# Mutating a minibinder against Mycoplasmopsis thioredoxin

The target is thioredoxin from Mycoplasmopsis.

Target sequence: MLHEINATEYLETVVPKKDDHVLVFHATWCGPCKMFKHTLDELSEKDNVNVYRIDIDKNIELAKEYKVNSIPHWFIIKNGEIVKQGLGYEPYPVFSQKVKEYLK

Starting binder sequence: RYYLRSKYEDEDGNVLAAFKYDPEDDDLFPIIVLEPGYTVEELEAIKDEVREEALAEAREEAANQ

Predicted starting complex, target first:
Amino acid sequence: MLHEINATEYLETVVPKKDDHVLVFHATWCGPCKMFKHTLDELSEKDNVNVYRIDIDKNIELAKEYKVNSIPHWFIIKNGEIVKQGLGYEPYPVFSQKVKEYLK
Amino acid sequence: RYYLRSKYEDEDGNVLAAFKYDPEDDDLFPIIVLEPGYTVEELEAIKDEVREEALAEAREEAANQ
């Protein structure tokens, strides 16, 4: 399921559970982020992956904590730890295979 | 805390960089948009080139508040 989430909710409800998920920083004015959202929607629906999106305009301090200086910036998190991260748009076939590999 | 949002666009209107300003720290937080058709090196160079102007504009706007 794709979740639009703020920093407080993410840090207080998602991080402590240590569930596997994908975390993405984006902004509404970011063209490639809009394209990437289509990949994320498909991933969450077809592969039952929890995806969290954080809008950097509203959550800049969390973006700084995660050292996010470019968007879209994505993280694959397994058991509370970042196992892979990367930059930029990726189409669903490529990204879904990557997520399955790191979250298997 | 950050509240000024300068954006740099290319000829086609694609946003390539944005800057958030924190007047308490007198600091910018730059964000690069990874637009297809630009290398990371090109985007970093654009960010660095416009950063000084973005900071000067942010300081001036904050002083007028």

Every structure, gain, loss and tie described here is computed, not measured.

## K7L

With K7L in the binder, predicted binding is far weaker. K7, on the first strand, lies against target W29 in the starting design. The variant has no reliable pose, so its contacts cannot explain the loss. The starting design remains the current lead.

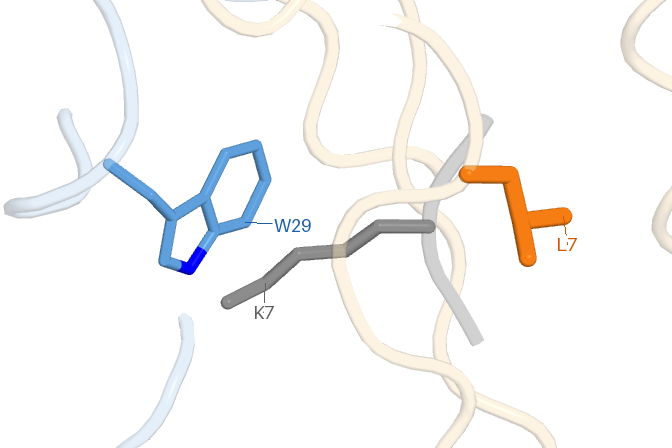
K7L beside target W29, overlaid on the earlier pose, with the old side chain gray, the new one orange and target residues blue. These views use one predicted model apiece and draw its polar contacts as dashes; the discussion ignores those that don't recur across predictions.

## I32K

I32K ranks far worse. Binder I32, on the third strand, touches target S70 and forms backbone hydrogen bonds with target N69 and I71. Lysine could in principle keep those bonds, but the variant cannot be placed with confidence.

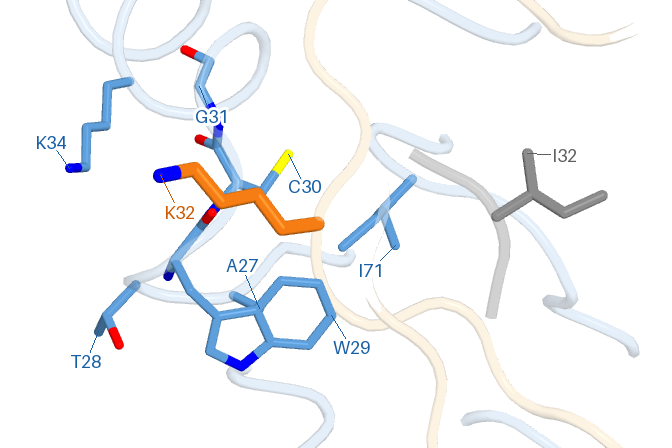
I32K overlaid on the earlier pose, with target residues including W29, C30 and I71.

## Y2M

Y2M leaves predicted binding essentially unchanged and is not kept. Neither tyrosine nor methionine at this binder loop position makes a consistent contact with the target.

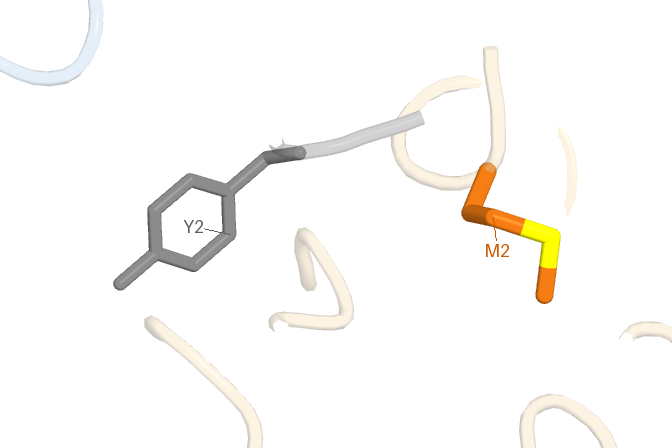
Y2M, with the old binder overlaid on the new pose and no target residue near enough to draw.

## K7E, K20E, I32V and V33I

This combination is far inferior by the score, and its pose is uncertain. In the current lead, K20 forms a salt bridge with target D57, so a glutamate there may be repelled. The other mutations alter binder contacts with target W29, S70 and the patch around P32, so no single cause stands out.

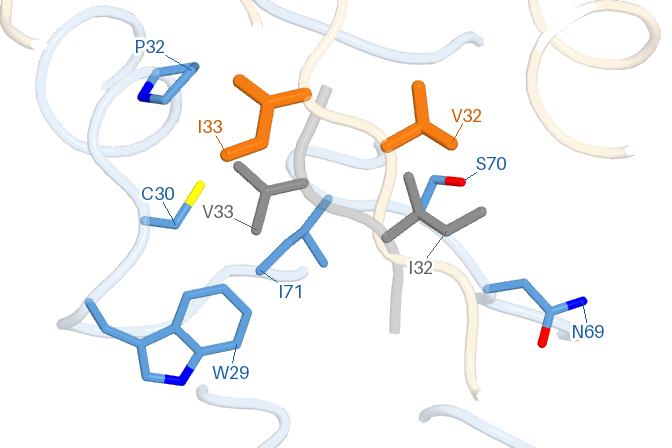
V33I and I32V with target W29, C30, P32 and N69 to I71.

## K7R, K20Y, V33H and L34P

These four mutations rank worse together. Binder R7 gains a salt bridge and Y20 a hydrogen bond to target D57, while H33 bonds to the backbone of target G31 but leaves I71. Proline at binder position 34 has no amide hydrogen, and leucine's backbone bond to target I71 disappears along with its packing on L87 and G88. These losses may outweigh the new polar contacts.

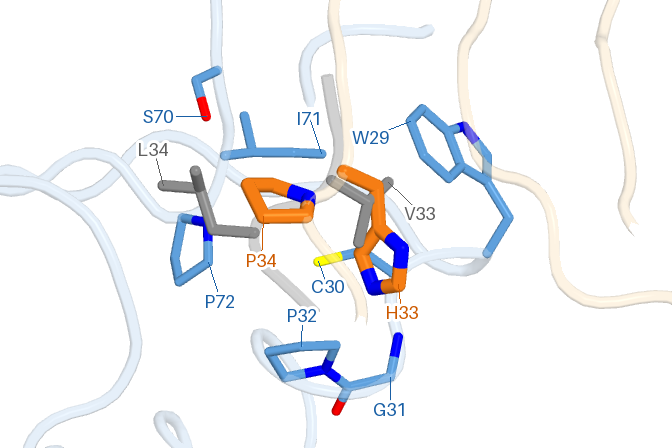
V33H and L34P with target W29 to P32 and S70 to P72.

## K20W

K20W makes predicted binding much stronger and becomes the current lead. On the binder's second strand, lysine pairs with target D57 and touches I60. Tryptophan gives up the salt bridge and rests against target W29, I56 and I60, while binder I31 gains contact with target V68 and S70. A broad aromatic ring seems to suit this largely hydrophobic patch better than a charge.

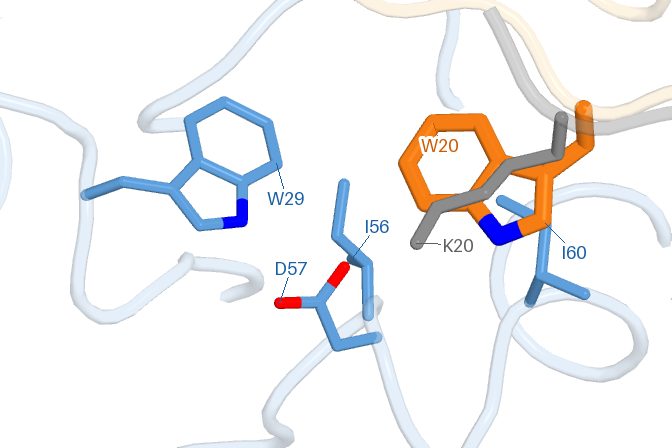
K20W among target W29, I56, D57 and I60.

## R5H, W20R, I31T and E35D

The variant with these mutations ranks far below the current lead. Binder R20 restores the salt bridge to target D57 but loses W29, which fits a preference for the ring. The smaller, polar T31 no longer reaches target V68, and binder D35 only grazes target P32. Binder position 5 has no consistent contact before or after.

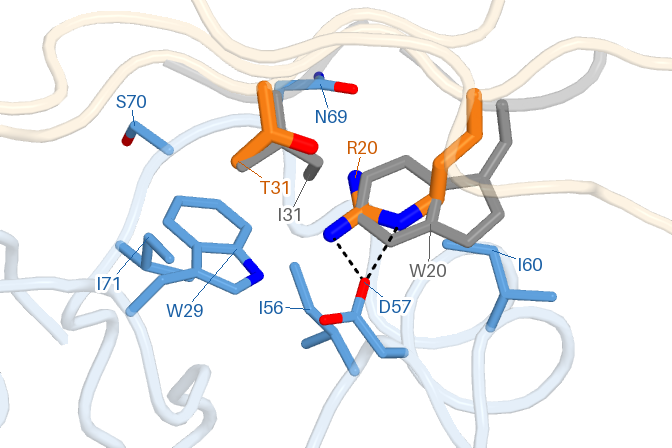
I31T and W20R with target W29, I56, D57, I60 and N69 to I71.

## Y2N, F29K, I32M and L34I

Predicted binding is greatly reduced with this set. In the current lead, binder Y2 and F29 both lie against target I60 and K64, and neither replacement holds those contacts. Binder M32 behaves like isoleucine, while I34 keeps its backbone bond but loses packing on target I71 and L87. Less nonpolar coverage at both ends of the interface is a plausible cause.

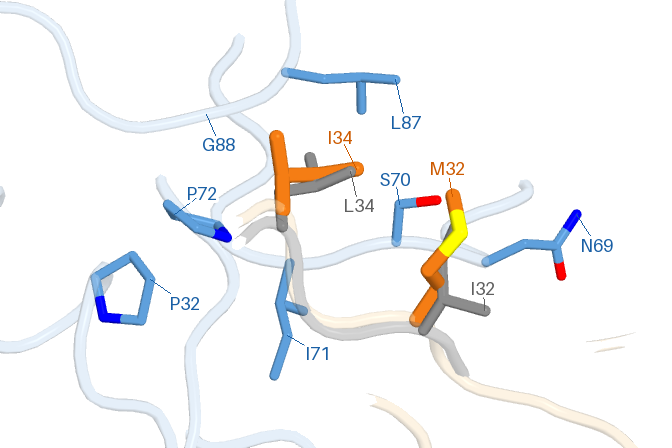
L34I and I32M with target P32, N69 to P72, L87 and G88.

## Y2D, F29L, L34Y and E35M

By the score, this variant is far inferior. Binder D2 comes away from the target, L29 retains target I60 but not K64, and Y34 stops packing on target S70 and I71. Binder M35 touches target P32 as glutamate does. Binder Y3 picks up target I60 and E61, apparently too little compensation when W20 also loses target W29.

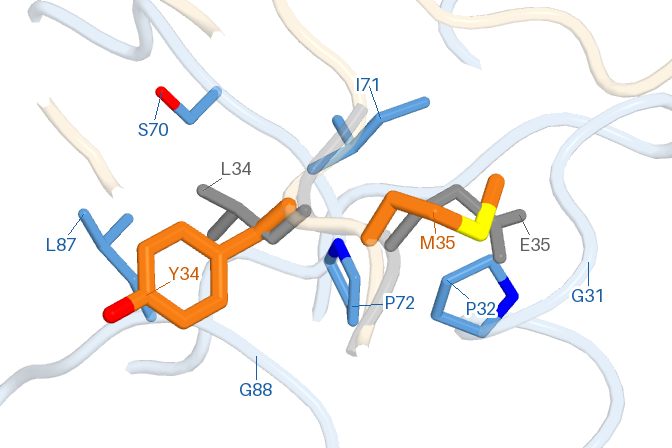
L34Y and E35M with target G31, P32, S70 to P72, L87 and G88.

## I32K

In the W20 background, I32K ranks worse. The backbone bonds to target N69 and I71 survive, and lysine hydrogen-bonds to S70 where isoleucine packs against it. Binder D22 gains a salt bridge with target K64, but Y2 loses that residue and L34 loses packing on target I71. Both lysine results suggest that isoleucine is the better fit here.

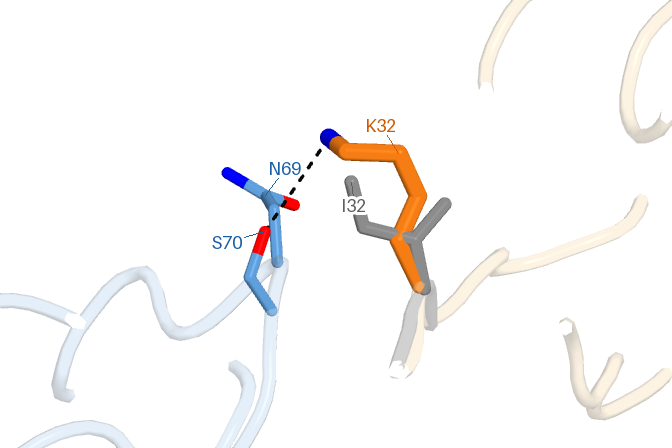
I32K beside target N69 and S70.

## V15I, W20Y, I32N and L34A

Predicted binding is far weaker for this combination. Binder I15 and N32 keep their predecessors' contacts. Y20 hydrogen-bonds to target D57 but misses W29, and A34 keeps only its backbone bond to target I71. The two smaller side chains probably leave hydrophobic surface uncovered.

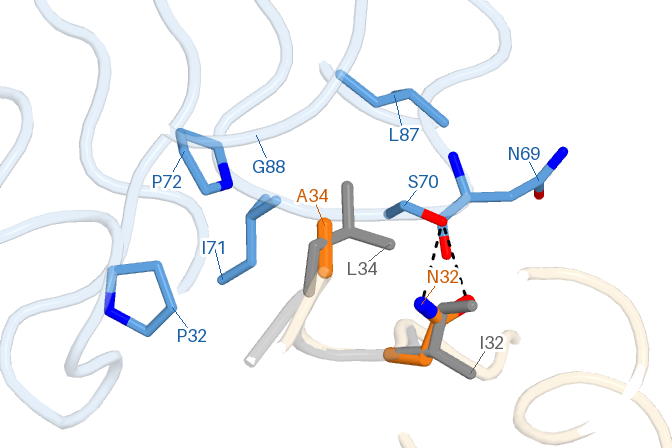
L34A and I32N with target P32, N69 to P72, L87 and G88.

## K7L

With W20 present, K7L improves predicted binding and joins the current lead. Like lysine, leucine lies against target W29, and binder W20 now also touches target D57. The same mutation ranks far worse in the starting design, so its value depends on context. Perhaps leucine helps only once W20 anchors the surrounding patch.

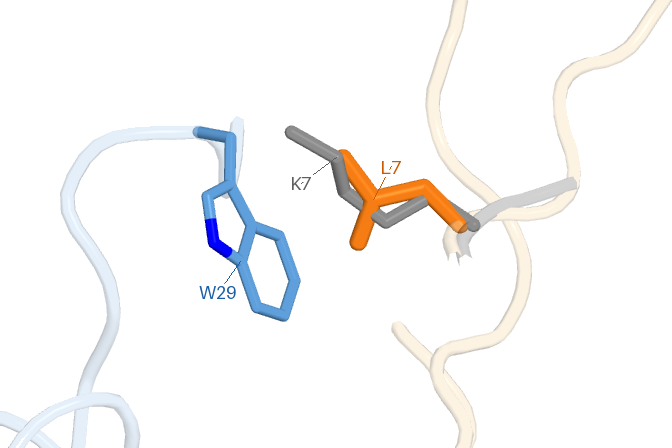
K7L against target W29.

## R1N, I31M, V33P and L34M

Together, these mutations rank much worse. Binder N1 loses arginine's salt bridge to target E61, while M31 adds contact with target W29. Binder P33 keeps only W29 of valine's partners, abandoning target C30, P32 and I71, and M34 loses packing on target S70 and I71. Proline also fits strands poorly, making it a likely contributor.

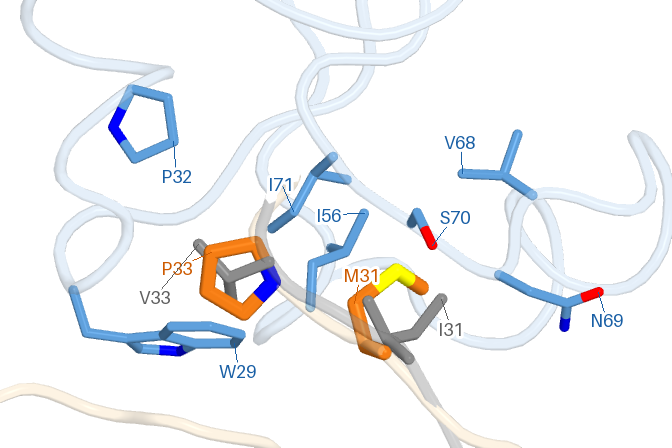
I31M and V33P with target W29, P32, I56 and V68 to I71.

## E35F

E35F alone sharply reduces predicted binding. This binder loop glutamate only brushes target G31 and P32, whereas phenylalanine packs against P32. However, binder I31 loses target V68 and L34 loses packing on target I71. The ring may gain its contact by unsettling its neighbors.

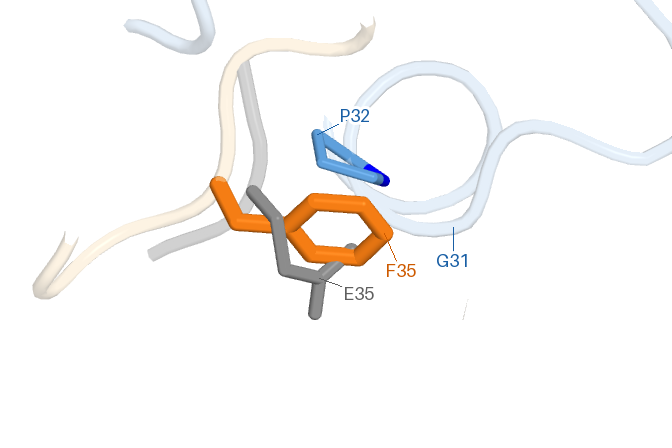
E35F beside target G31 and P32.

## Y3Q, A18I, L34F and E35R

This set is far inferior by the score. Binder Q3 loses tyrosine's contacts with target I60 and E61, F34 loses packing on target I71, and R35 settles against target P32. Binder I18 still touches target W29, but L7 and W20 no longer do. The bulkier isoleucine may crowd them out, though it is not tested alone.

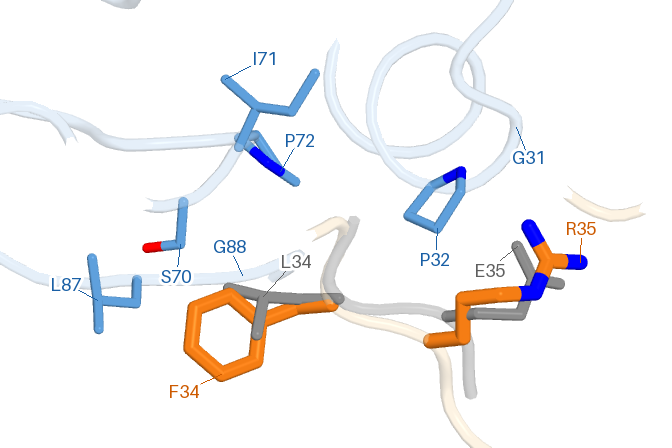
L34F and E35R with target G31, P32, S70 to P72, L87 and G88.

## R1H, D27E, P30G and A58L

Predicted binding is stronger with these mutations, and all four enter the current lead. Binder H1 gives up the salt bridge to target E61, while E27, G30 and the helix residue L58 have no consistent target contact. Binder R5 gains contact with target D57, but I31 loses target V68 and S70. The contacts do not explain the gain, and no single mutation can be credited.

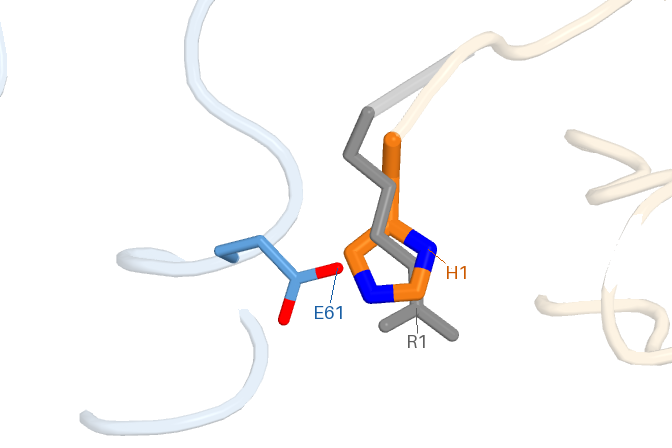
R1H beside target E61.

## F29W

F29W ranks about level with the current lead and is not kept. On the binder's third strand, tryptophan retains phenylalanine's packing on target I60 and K64 and also reaches I56. The larger ring appears to be tolerated without adding anything.

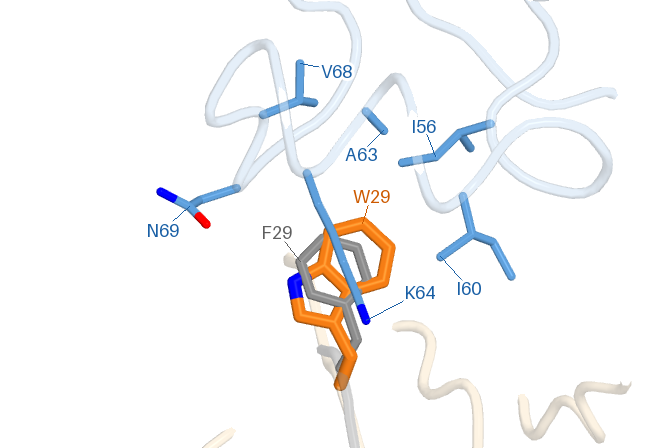
F29W with target I56, I60, A63, K64, V68 and N69.

## The final design and what the target favors

The best design carries R1H, K7L, K20W, D27E, P30G and A58L. It ranks far better than the start, and its interface is predicted with confidence.

Final binder sequence: HYYLRSLYEDEDGNVLAAFWYDPEDDELFGIIVLEPGYTVEELEAIKDEVREEALAELREEAANQ

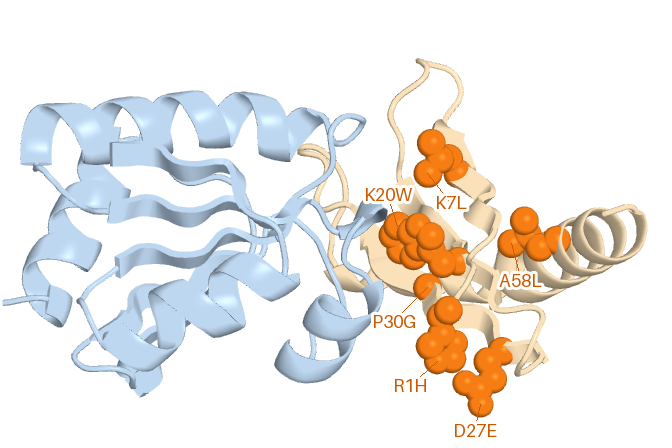
The final complex, with the target pale blue, the binder pale orange and side chains that differ from the start as orange spheres.

The predictions favor nonpolar packing around target W29, I56 and I60. Tryptophan at binder position 20 is the clearest gain, and leucine at 7 helps once it is present. Binder V15 and A18 complete the cover of target W29. An aromatic at binder position 29 suits target I60 and K64, while binder R5 and Y3 supply polar partners for target D57 and E61.

The predictions also favor keeping binder I31, I32, V33 and L34 along the target's N69 to I71 loop, with backbone bonds from positions 32 and 34. Binder V33 covers target C30 and P32, and L34 reaches target L87 and G88. Every variant that replaces L34 ranks worse, although each carries other mutations.

The clearest things to avoid in the binder are lysine at 32 and phenylalanine at 35. Proline at 33 or 34 and a return to a charged residue at 20 also look unfavorable, on evidence from combined mutations. New polar contacts do not appear to make up for lost packing.